# Sequence swaps in a nanobody modelled against DinB from a Chlorobiota bacterium

## The target and its site

The target is the damage-inducible protein DinB from a Chlorobiota bacterium; the sequence shown may be one domain of it.

Target sequence: MTSLQQFRRLFEYEQWCAARIRTSLESISPAAHADDRYQRALALVGHIAAAQLLWLWRIAGGTAPATPFPDVSTPEHATAMLGEGIARWQDYLSRCSEEDLAQVVQYRTTTGAPYENTIEEILMQVLLHGAYHRGQIALLVRQLGGQPAVTDFIAWVRS

The site combines helical residues (W57, R58, I59, A60, Y92, R95, D100, I119) with a strand running from V104 to R108, and the loop residues G61, A64, C96 and Q103 lie among them. Its chemistry is mixed: greasy and aromatic side chains sit beside three arginines and one acid, D100.

The binder is a nanobody, numbered sequentially along its chain.

Starting sequence: DVQLVESGGGLVNPGGSLRLSCAASGRTGSIFITGWFRQAPGKEREFVVAIYRLGKTNDAVSLEGRFTISRDNAKNTVYLQINSLRPEDTAVYYCASSKIVGVDSKTWEKYVDYWGQGTLVTVSS

Here is the predicted structure of the unmutated complex.
Amino acid sequence: MTSLQQFRRLFEYEQWCAARIRTSLESISPAAHADDRYQRALALVGHIAAAQLLWLWRIAGGTAPATPFPDVSTPEHATAMLGEGIARWQDYLSRCSEEDLAQVVQYRTTTGAPYENTIEEILMQVLLHGAYHRGQIALLVRQLGGQPAVTDFIAWVRS
Amino acid sequence: DVQLVESGGGLVNPGGSLRLSCAASGRTGSIFITGWFRQAPGKEREFVVAIYRLGKTNDAVSLEGRFTISRDNAKNTVYLQINSLRPEDTAVYYCASSKIVGVDSKTWEKYVDYWGQGTLVTVSS
Repeated sequence: MTSLQQFRRLFEYEQWCAARIRTSLESISPAAHADDRYQRALALVGHIAAAQLLWLWRIAGGTAPATPFPDVSTPEHATAMLGEGIARWQDYLSRCSEEDLAQVVQYRTTTGAPYENTIEEILMQVLLHGAYHRGQIALLVRQLGGQPAVTDFIAWVRS
Repeated sequence: DVQLVESGGGLVNPGGSLRLSCAASGRTGSIFITGWFRQAPGKEREFVVAIYRLGKTNDAVSLEGRFTISRDNAKNTVYLQINSLRPEDTAVYYCASSKIVGVDSKTWEKYVDYWGQGTLVTVSS
């Protein structure tokens, strides 16, 4: 399996994660929906999607996300945003070659600080950033009495 | 290094169309944004249009809709189509490219790594 084939596979995993996160958020009792932690969990899902769009805008252009934390009203809305971001990344990967993954891009953060990374490192950042926040979402779901999603990569491979 | 060579400039009548070409040579694999600026007599250079090497053509940012950009990655060439030409389009048109990504059109000029020599477009009045 080439590196490009592996990244394409990992965005299939991201789709699976989005579906499991939706079910997990829906497991939270409506009585808990007024809790700030519920709104924070929804905001984190939107944040994963916004980061996907930000990195894609940096390397491929188009429209940048307006905010790192878009307004999110429901689990359906939050995971629809993820689905769109995943689909756009899958489209980008369909245009990539293995040689493209090794190329170094230069960019600036929102504060203007300069950085450079390979496209491969950026792909890893998008995926690992998602995993990082899914851990936070799972904790919030547990605190709210819901059922945390199991999104371990190996659980997807076994399914 | 990267070298950019423009072609296609010339004299055209108002309402006409023109296609400019920018051929890149050298270490072109490190170039992620290619685009066009123009400088009319007595004016500051201004952004016209740019495209990402792996971006969608429909996501290209342009000064206005009369300017469209396309690319042929196999030839390392980017094209600027200018339609409905007006006398105010008279300018030297410069191809530009950068290693930098994630910049908006208003700030990209500061980060351009490579400039072509320019090609003159004259629209008769």

All structures and effects on binding described here are computed, not measured.

In the starting model, CDR1 contributes F32, which packs against the target's Q103 and V105. CDR2 contributes Y52, R53, L54 and D59, and CDR3 contributes I100, V101, G102 and Y111. Each mutant below carries one or more swaps and is compared with the parent sequence, meaning the best design so far.

## 1. V101L and Y111F

Both swaps fall in CDR3. In the parent sequence, V101 packs against the target's R58 and V105 and pairs backbone to backbone with Q106, while Y111 lies against R108. With L101 and F111 together, the modelled interaction gets much weaker, and the parent sequence is kept. The model finds no placement it trusts, so no new contacts can be read. Leucine is larger than valine and may crowd position 101, but the pair does not show which swap matters.

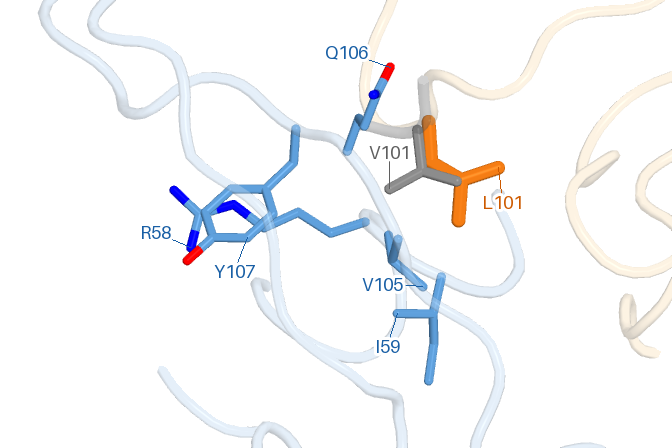
V101L in close-up, with the old side chain gray, the new one orange and target residues R58, I59, V105, Q106 and Y107 blue. Each close-up shows one of several predicted models, with close polar atoms joined by dashes; the discussion ignores those that don't recur across predictions.

## 2. G29S and L54G

G29, in CDR1, only grazes the target's Q103. L54, in CDR2, packs against Y92 and D100, and its backbone hydrogen-bonds to R95. The mutant carries S29 and G54. Its modelled interaction is much weaker than that of the parent sequence, which stays in place. The binding pose is no longer reliable. A likely contributor is G54, since glycine has no side chain to cover Y92, though G29S is not ruled out.

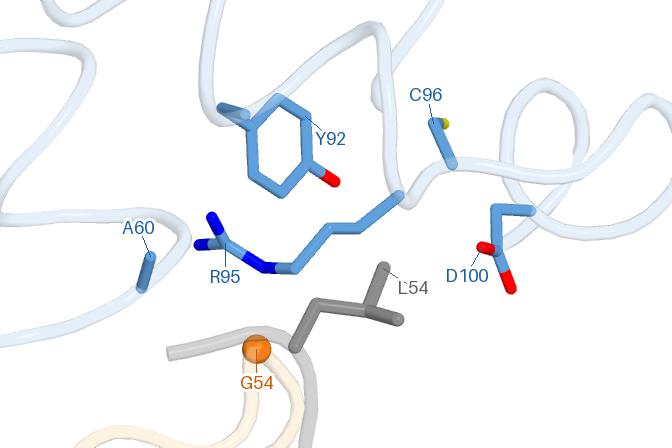
L54G in close-up, with target residues A60, Y92, R95, C96 and D100.

## 3. F32Y, Y52G and L54G

This mutant changes CDR1 and CDR2 together. F32 packs against the target's Q103 and V105, Y52 covers I59, A60 and G61, and L54 holds Y92, D100 and the backbone link to R95. Again the modelled interaction gets much weaker, and the parent sequence is unchanged. No dependable pose remains. The two glycines remove two large side chains from CDR2, which probably strips away much of the packing; the share due to F32Y cannot be separated.

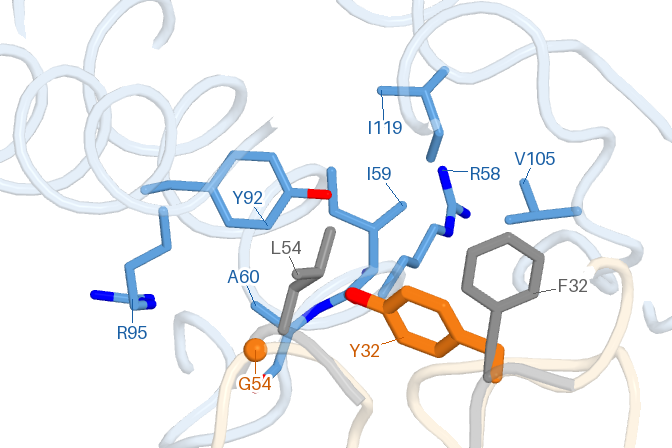
F32Y and L54G laid onto the parent's pose, with target residues R58, I59, A60, Y92, R95, V105 and I119.

## 4. G55F and V101L

G55, in CDR2, makes only slight contact with the target's A60 and R95. V101L returns here with a different partner; the valine it replaces packs against R58 and V105 and pairs with Q106 through the backbone. The parent sequence survives this comparison too, as the mutant's modelled interaction is much weaker. The model cannot settle on a pose. Crowding by the larger leucine would fit both mutants that carry it, but G55F could equally be responsible.

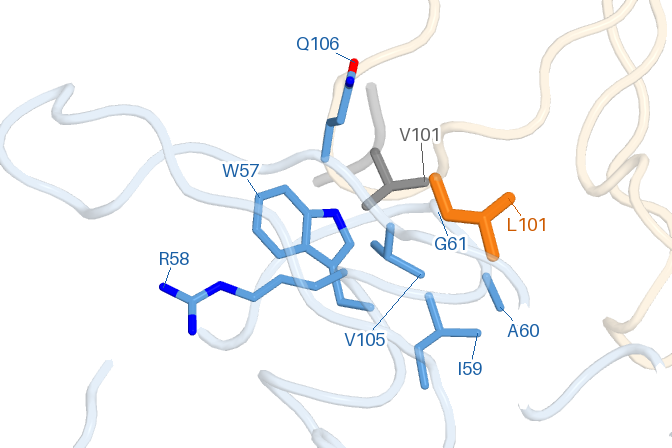
V101L in close-up, with target residues W57, R58, I59, A60, G61, V105 and Q106.

## 5. S30T, F32I and L54I

Three conservative swaps are combined. S30, in CDR1, barely reaches the target's Q103; F32 packs against Q103 and V105; L54 packs against Y92 and D100, with its backbone bonded to R95. The modelled interaction gets weaker, though by less than in the mutants above, and the parent sequence is retained. Here the pose holds: T30 and I32 keep the old contacts, and I54 adds C96 to its own. The contact list therefore does not explain the loss. One possibility is that isoleucine at 32 lacks the flat aromatic ring of phenylalanine.

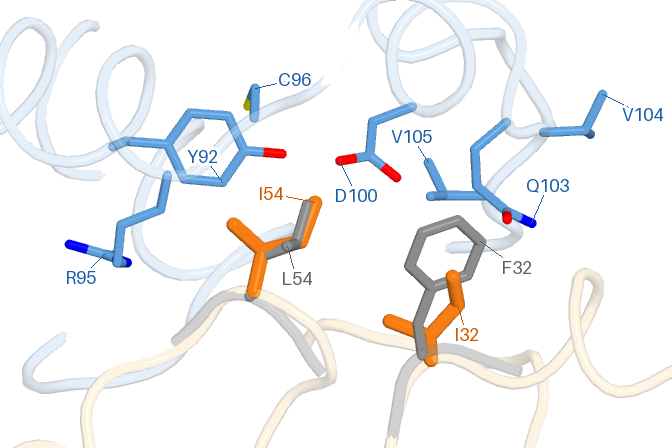
L54I and F32I in close-up, with target residues Y92, R95, C96, D100, Q103, V104 and V105.

## 6. F32L and D59G

F32 is swapped again, this time for leucine, removing the ring that lies on the target's Q103 and V105. D59, at the far end of CDR2, packs against G62 and becomes glycine. Much weaker modelled interaction is the result, so the parent sequence carries on. No trustworthy pose is returned. Leucine is greasy but not aromatic, which may cost contact quality at 32, while D59G removes both a side chain and a charge. The two effects remain entangled.

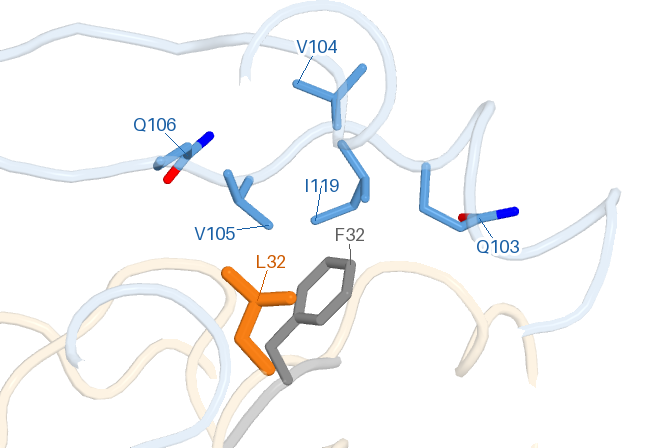
F32L laid onto the parent's pose, with target residues Q103, V104, V105, Q106 and I119.

## 7. L54H and G55N

Two neighbours in CDR2 become polar. L54 packs against the target's Y92 and D100 and bonds to R95 through its backbone; G55 merely brushes A60 and R95. The modelled interaction gets much weaker, and neither swap is adopted. Yet the contacts look richer: H54 keeps the packing and the backbone bond and adds hydrogen bonds to Y92 and D100, while the N55 side chain bonds to the backbone of A60. These contacts do not explain the result. It is a useful warning that extra hydrogen bonds need not mean a better predicted binder.

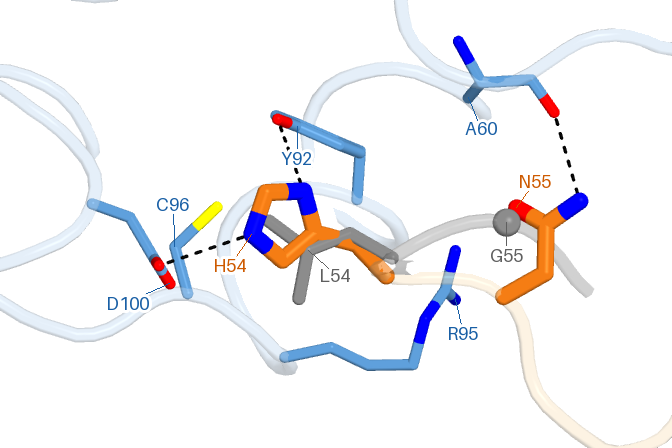
L54H and G55N in close-up, with target residues A60, Y92, R95, C96 and D100.

## 8. D59S and D104F

Both swaps replace an aspartate. D59, in CDR2, packs against the target's G62, and D104, in CDR3, lies just within reach of W57. With S59 and F104, the modelled interaction is much weaker and the parent sequence stands. The pose is lost to confident prediction. Each swap removes a negative charge, which may matter opposite a site with several arginines, although no salt bridge from either aspartate is seen in the parent model.

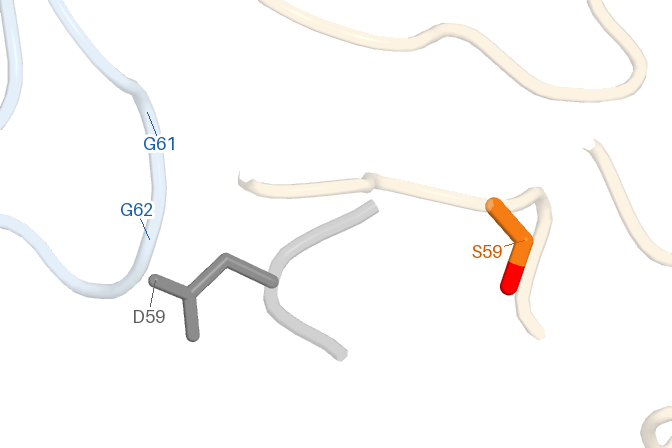
D59S laid onto the parent's pose, with target residues G61 and G62.

## 9. G29Y and D59N

G29 skims the target's Q103 from CDR1, and D59 packs against G62 from CDR2. The first becomes a bulky tyrosine; the second becomes asparagine, close to aspartate in size but uncharged. The mutant's modelled interaction gets much weaker, leaving the parent sequence as it was. No pose earns confidence. Loss of the charge at 59 is a plausible factor, as it is common to glycine, serine and asparagine there, but the large residue at 29 may be just as disruptive.

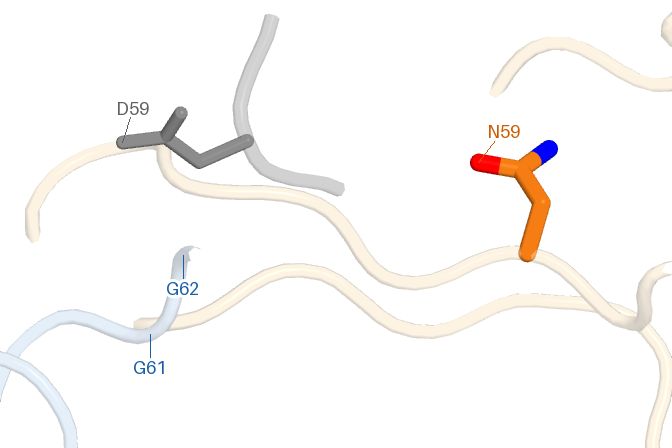
D59N laid onto the parent's pose, with target residues G61 and G62.

## 10. Y52V, R53N and L54H

Three consecutive CDR2 residues change. Y52 packs against the target's I59, A60 and G61, R53 forms a salt bridge with D100, and L54 packs against Y92 and D100 while its backbone bonds to R95. For this mutant too, the modelled interaction is much weaker, and the parent sequence is kept. A reliable pose is missing. Asparagine is uncharged, so the salt bridge from R53 to D100 cannot form, which probably contributes alongside the other two swaps.

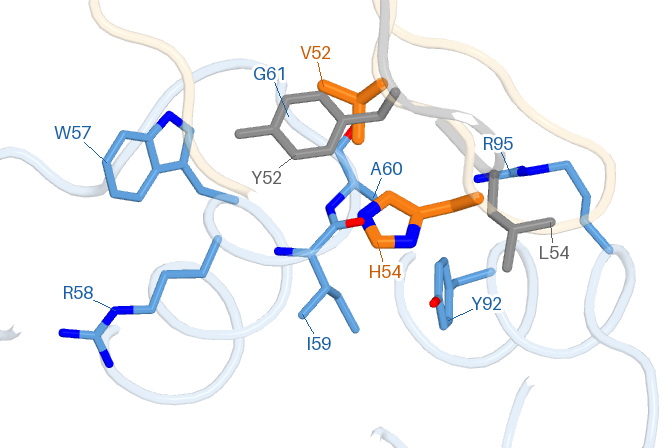
Y52V and L54H laid onto the parent's pose, with target residues W57, R58, I59, A60, G61, Y92 and R95.

## 11. L54G, I100V and V103I

L54 again gives up its side chain, and with it the packing on the target's Y92 and D100. In CDR3, I100 packs against Q106, Y107 and R108, and V103 lies at the edge of W57; these two exchange isoleucine for valine and the reverse. The modelled interaction gets much weaker, and the parent sequence remains. No firm pose is found. The CDR3 swaps are small changes in size between greasy residues, so L54G looks the more likely cause, without proof.

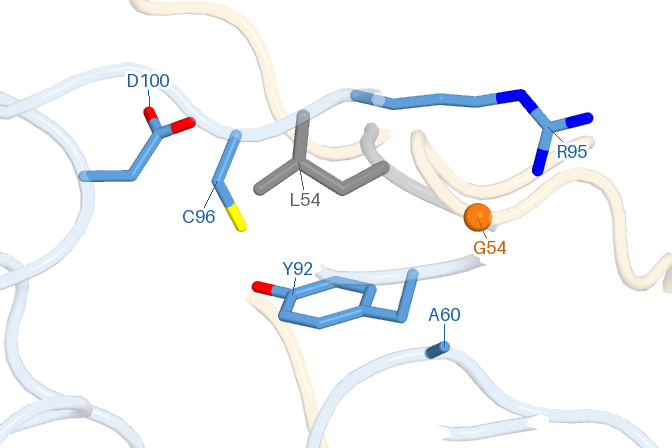
L54G in close-up, with target residues A60, Y92, R95, C96 and D100.

## 12. F32M, Y52V and G102W

One swap falls in each CDR. F32 packs against the target's Q103 and V105, Y52 covers I59, A60 and G61, and G102 pairs backbone to backbone with R58. Together the swaps make the modelled interaction much weaker, so none is carried forward. The model offers no secure pose. Tryptophan is far larger than glycine and may disturb the close backbone pairing at 102, while the other two swaps each remove an aromatic ring.

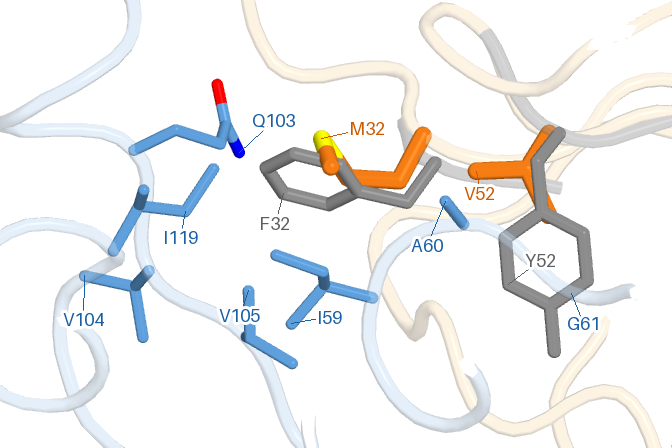
Y52V and F32M in close-up, with target residues I59, A60, G61, Q103, V104, V105 and I119.

## 13. F32W and G55Y

This mutant keeps an aromatic residue at 32 but enlarges it, where F32 packs against the target's Q103 and V105. G55, which has only marginal contact with A60 and R95, becomes tyrosine. The parent sequence is retained once more: the modelled interaction gets much weaker. No pose is predicted with confidence. Tryptophan may simply be too large for the space that phenylalanine fills, though G55Y also adds considerable bulk.

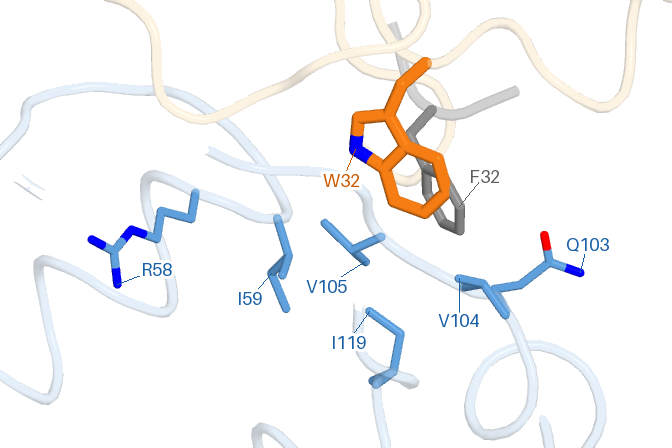
F32W in close-up, with target residues R58, I59, Q103, V104, V105 and I119.

## 14. F32N and G102D

F32 gives way to a small polar residue at the contact with the target's Q103 and V105, and G102, paired with R58 through the backbone, gains an acidic side chain. The modelled interaction is much weaker, and the parent sequence does not change. The pose is again unreliable. Asparagine has neither the ring nor the greasy surface to pack on V105, a probable part of the loss; the share of G102D is unknown.

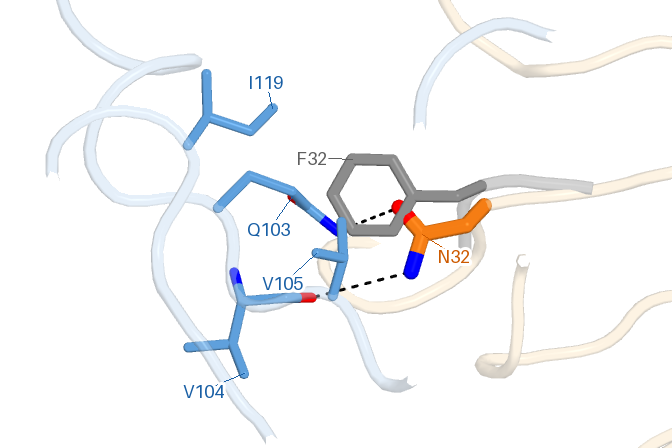
F32N in close-up, with target residues Q103, V104, V105 and I119.

## 15. I100K, V101I and G102W

Three adjacent CDR3 residues change. I100 packs against the target's Q106, Y107 and R108; V101 packs against R58 and V105 and pairs with Q106; G102 pairs with R58. The modelled interaction gets much weaker, and the parent sequence holds its place. No pose can be trusted. A lysine at 100 would bring positive charge towards R108, which is probably unfavourable, but the two enlarged neighbours may contribute as much.

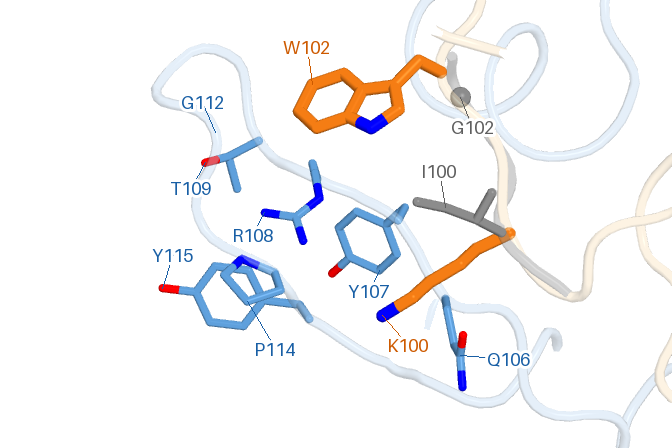
G102W and I100K laid onto the parent's pose, with target residues Q106, Y107, R108, T109, G112, P114 and Y115.

## 16. G55L, V101S and Y111H

G55 has slight contact with the target's A60 and R95, V101 packs against R58 and V105 and pairs with Q106, and Y111 lies against R108. Leucine, serine and histidine replace them. This time the modelled interaction gets stronger, and the mutant becomes the new parent sequence. S101 keeps the backbone pairing with Q106 and adds a side-chain hydrogen bond to the backbone of R58; H111 still packs on R108, and L55 just touches I59 and A60.

The whole pose also shifts. R53 gains a hydrogen bond to Q103, and L54 now packs on I59 and bonds through its backbone to Y92. In exchange, F32 loses Q103, Y52 loses I59 and L54 loses its packing on Y92. Serine's small polar side chain may suit position 101, but the gain belongs to the three swaps jointly.

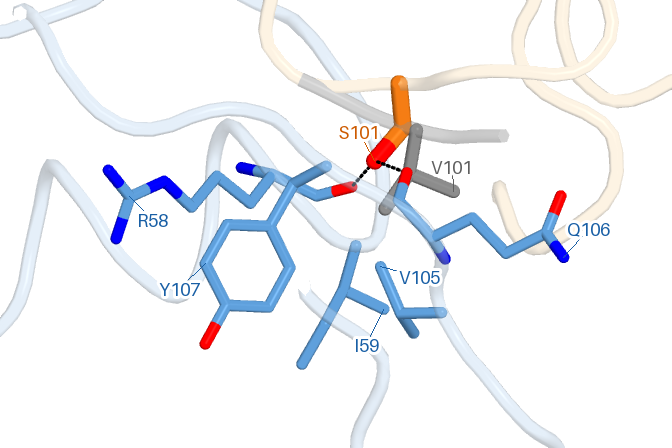
V101S in close-up, with target residues R58, I59, V105, Q106 and Y107.

## 17. I100V and V103I

These two CDR3 swaps return, now in the new parent sequence and without L54G. In the shifted pose, I100 packs against the target's R108 only, and V103 still lies at the edge of W57. The modelled interaction gets stronger, and both swaps are adopted. V100 packs on Y107 instead of R108, while I103 touches W57 as lightly as before. So small a change in contacts does not explain the gain. The result does strengthen the suspicion against L54G in the earlier trio, although the background differs.

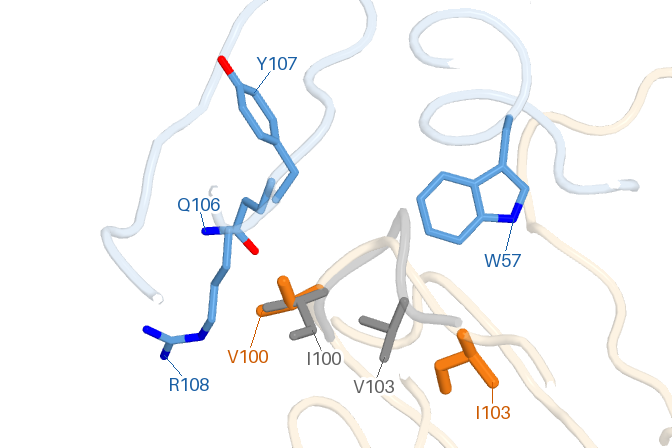
I100V and V103I in close-up, with target residues W57, Q106, Y107 and R108.

## The resulting design

The best design overall is this last mutant, which carries G55L, V101S, Y111H, I100V and V103I. Its modelled interaction is far stronger than that of the starting sequence, and its pose is predicted with confidence.

Final sequence: DVQLVESGGGLVNPGGSLRLSCAASGRTGSIFITGWFRQAPGKEREFVVAIYRLLKTNDAVSLEGRFTISRDNAKNTVYLQINSLRPEDTAVYYCASSKVSGIDSKTWEKHVDYWGQGTLVTVSS

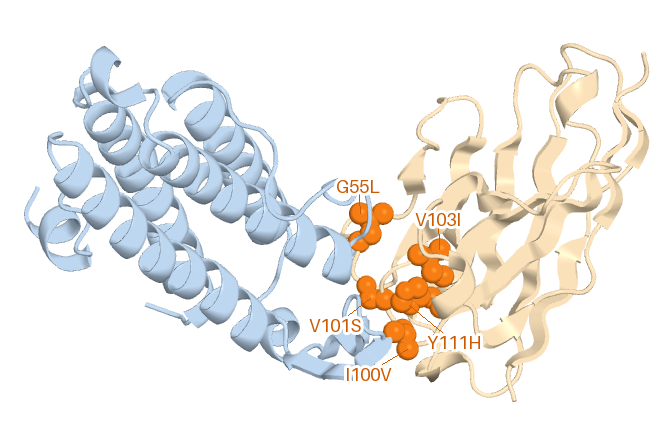
The whole final complex, with the target pale blue, the binder pale orange and the side chains that differ from the start shown as orange spheres.

## What this target wants from a binder

The predictions favor a binder whose CDR2 covers the helical face while CDR3 pairs with the strand. In the final model, L54 packs on the target's I59, Q103 and I119, and Y52 packs on R58, A60 and G61 and hydrogen-bonds to W57. Position 54 seems to need a greasy side chain: every mutant with glycine or histidine there is much weaker, and the one with isoleucine is weaker, always alongside other swaps. Y52 is best left aromatic on the same cautious footing.

Positive charge in CDR2 also has a role. K56, never changed, forms a salt bridge with D100 in the final model and packs on Y92, R95 and C96, while R53 hydrogen-bonds to Q103.

In CDR3, the predictions favor a small polar residue at 101, where serine holds R58 and Q106, over leucine or isoleucine. Position 100 accepts a modest greasy residue such as valine, and the one mutant with lysine there fares badly. G102 is best kept, since tryptophan and aspartate appear only in much weaker mutants. Histidine at 111 works against R108 in the final design, though its own effect is never isolated.

Phenylalanine at 32 outlasts every replacement tried, whether greasy, polar or larger, and D59 likewise outlasts its uncharged substitutes. At 55, leucine is part of a gain, while phenylalanine, tyrosine and asparagine appear only in losses. Above all, hydrogen bonds added at 54 and 55 do not rescue a mutant, so a longer contact list is not by itself a reason to expect better binding.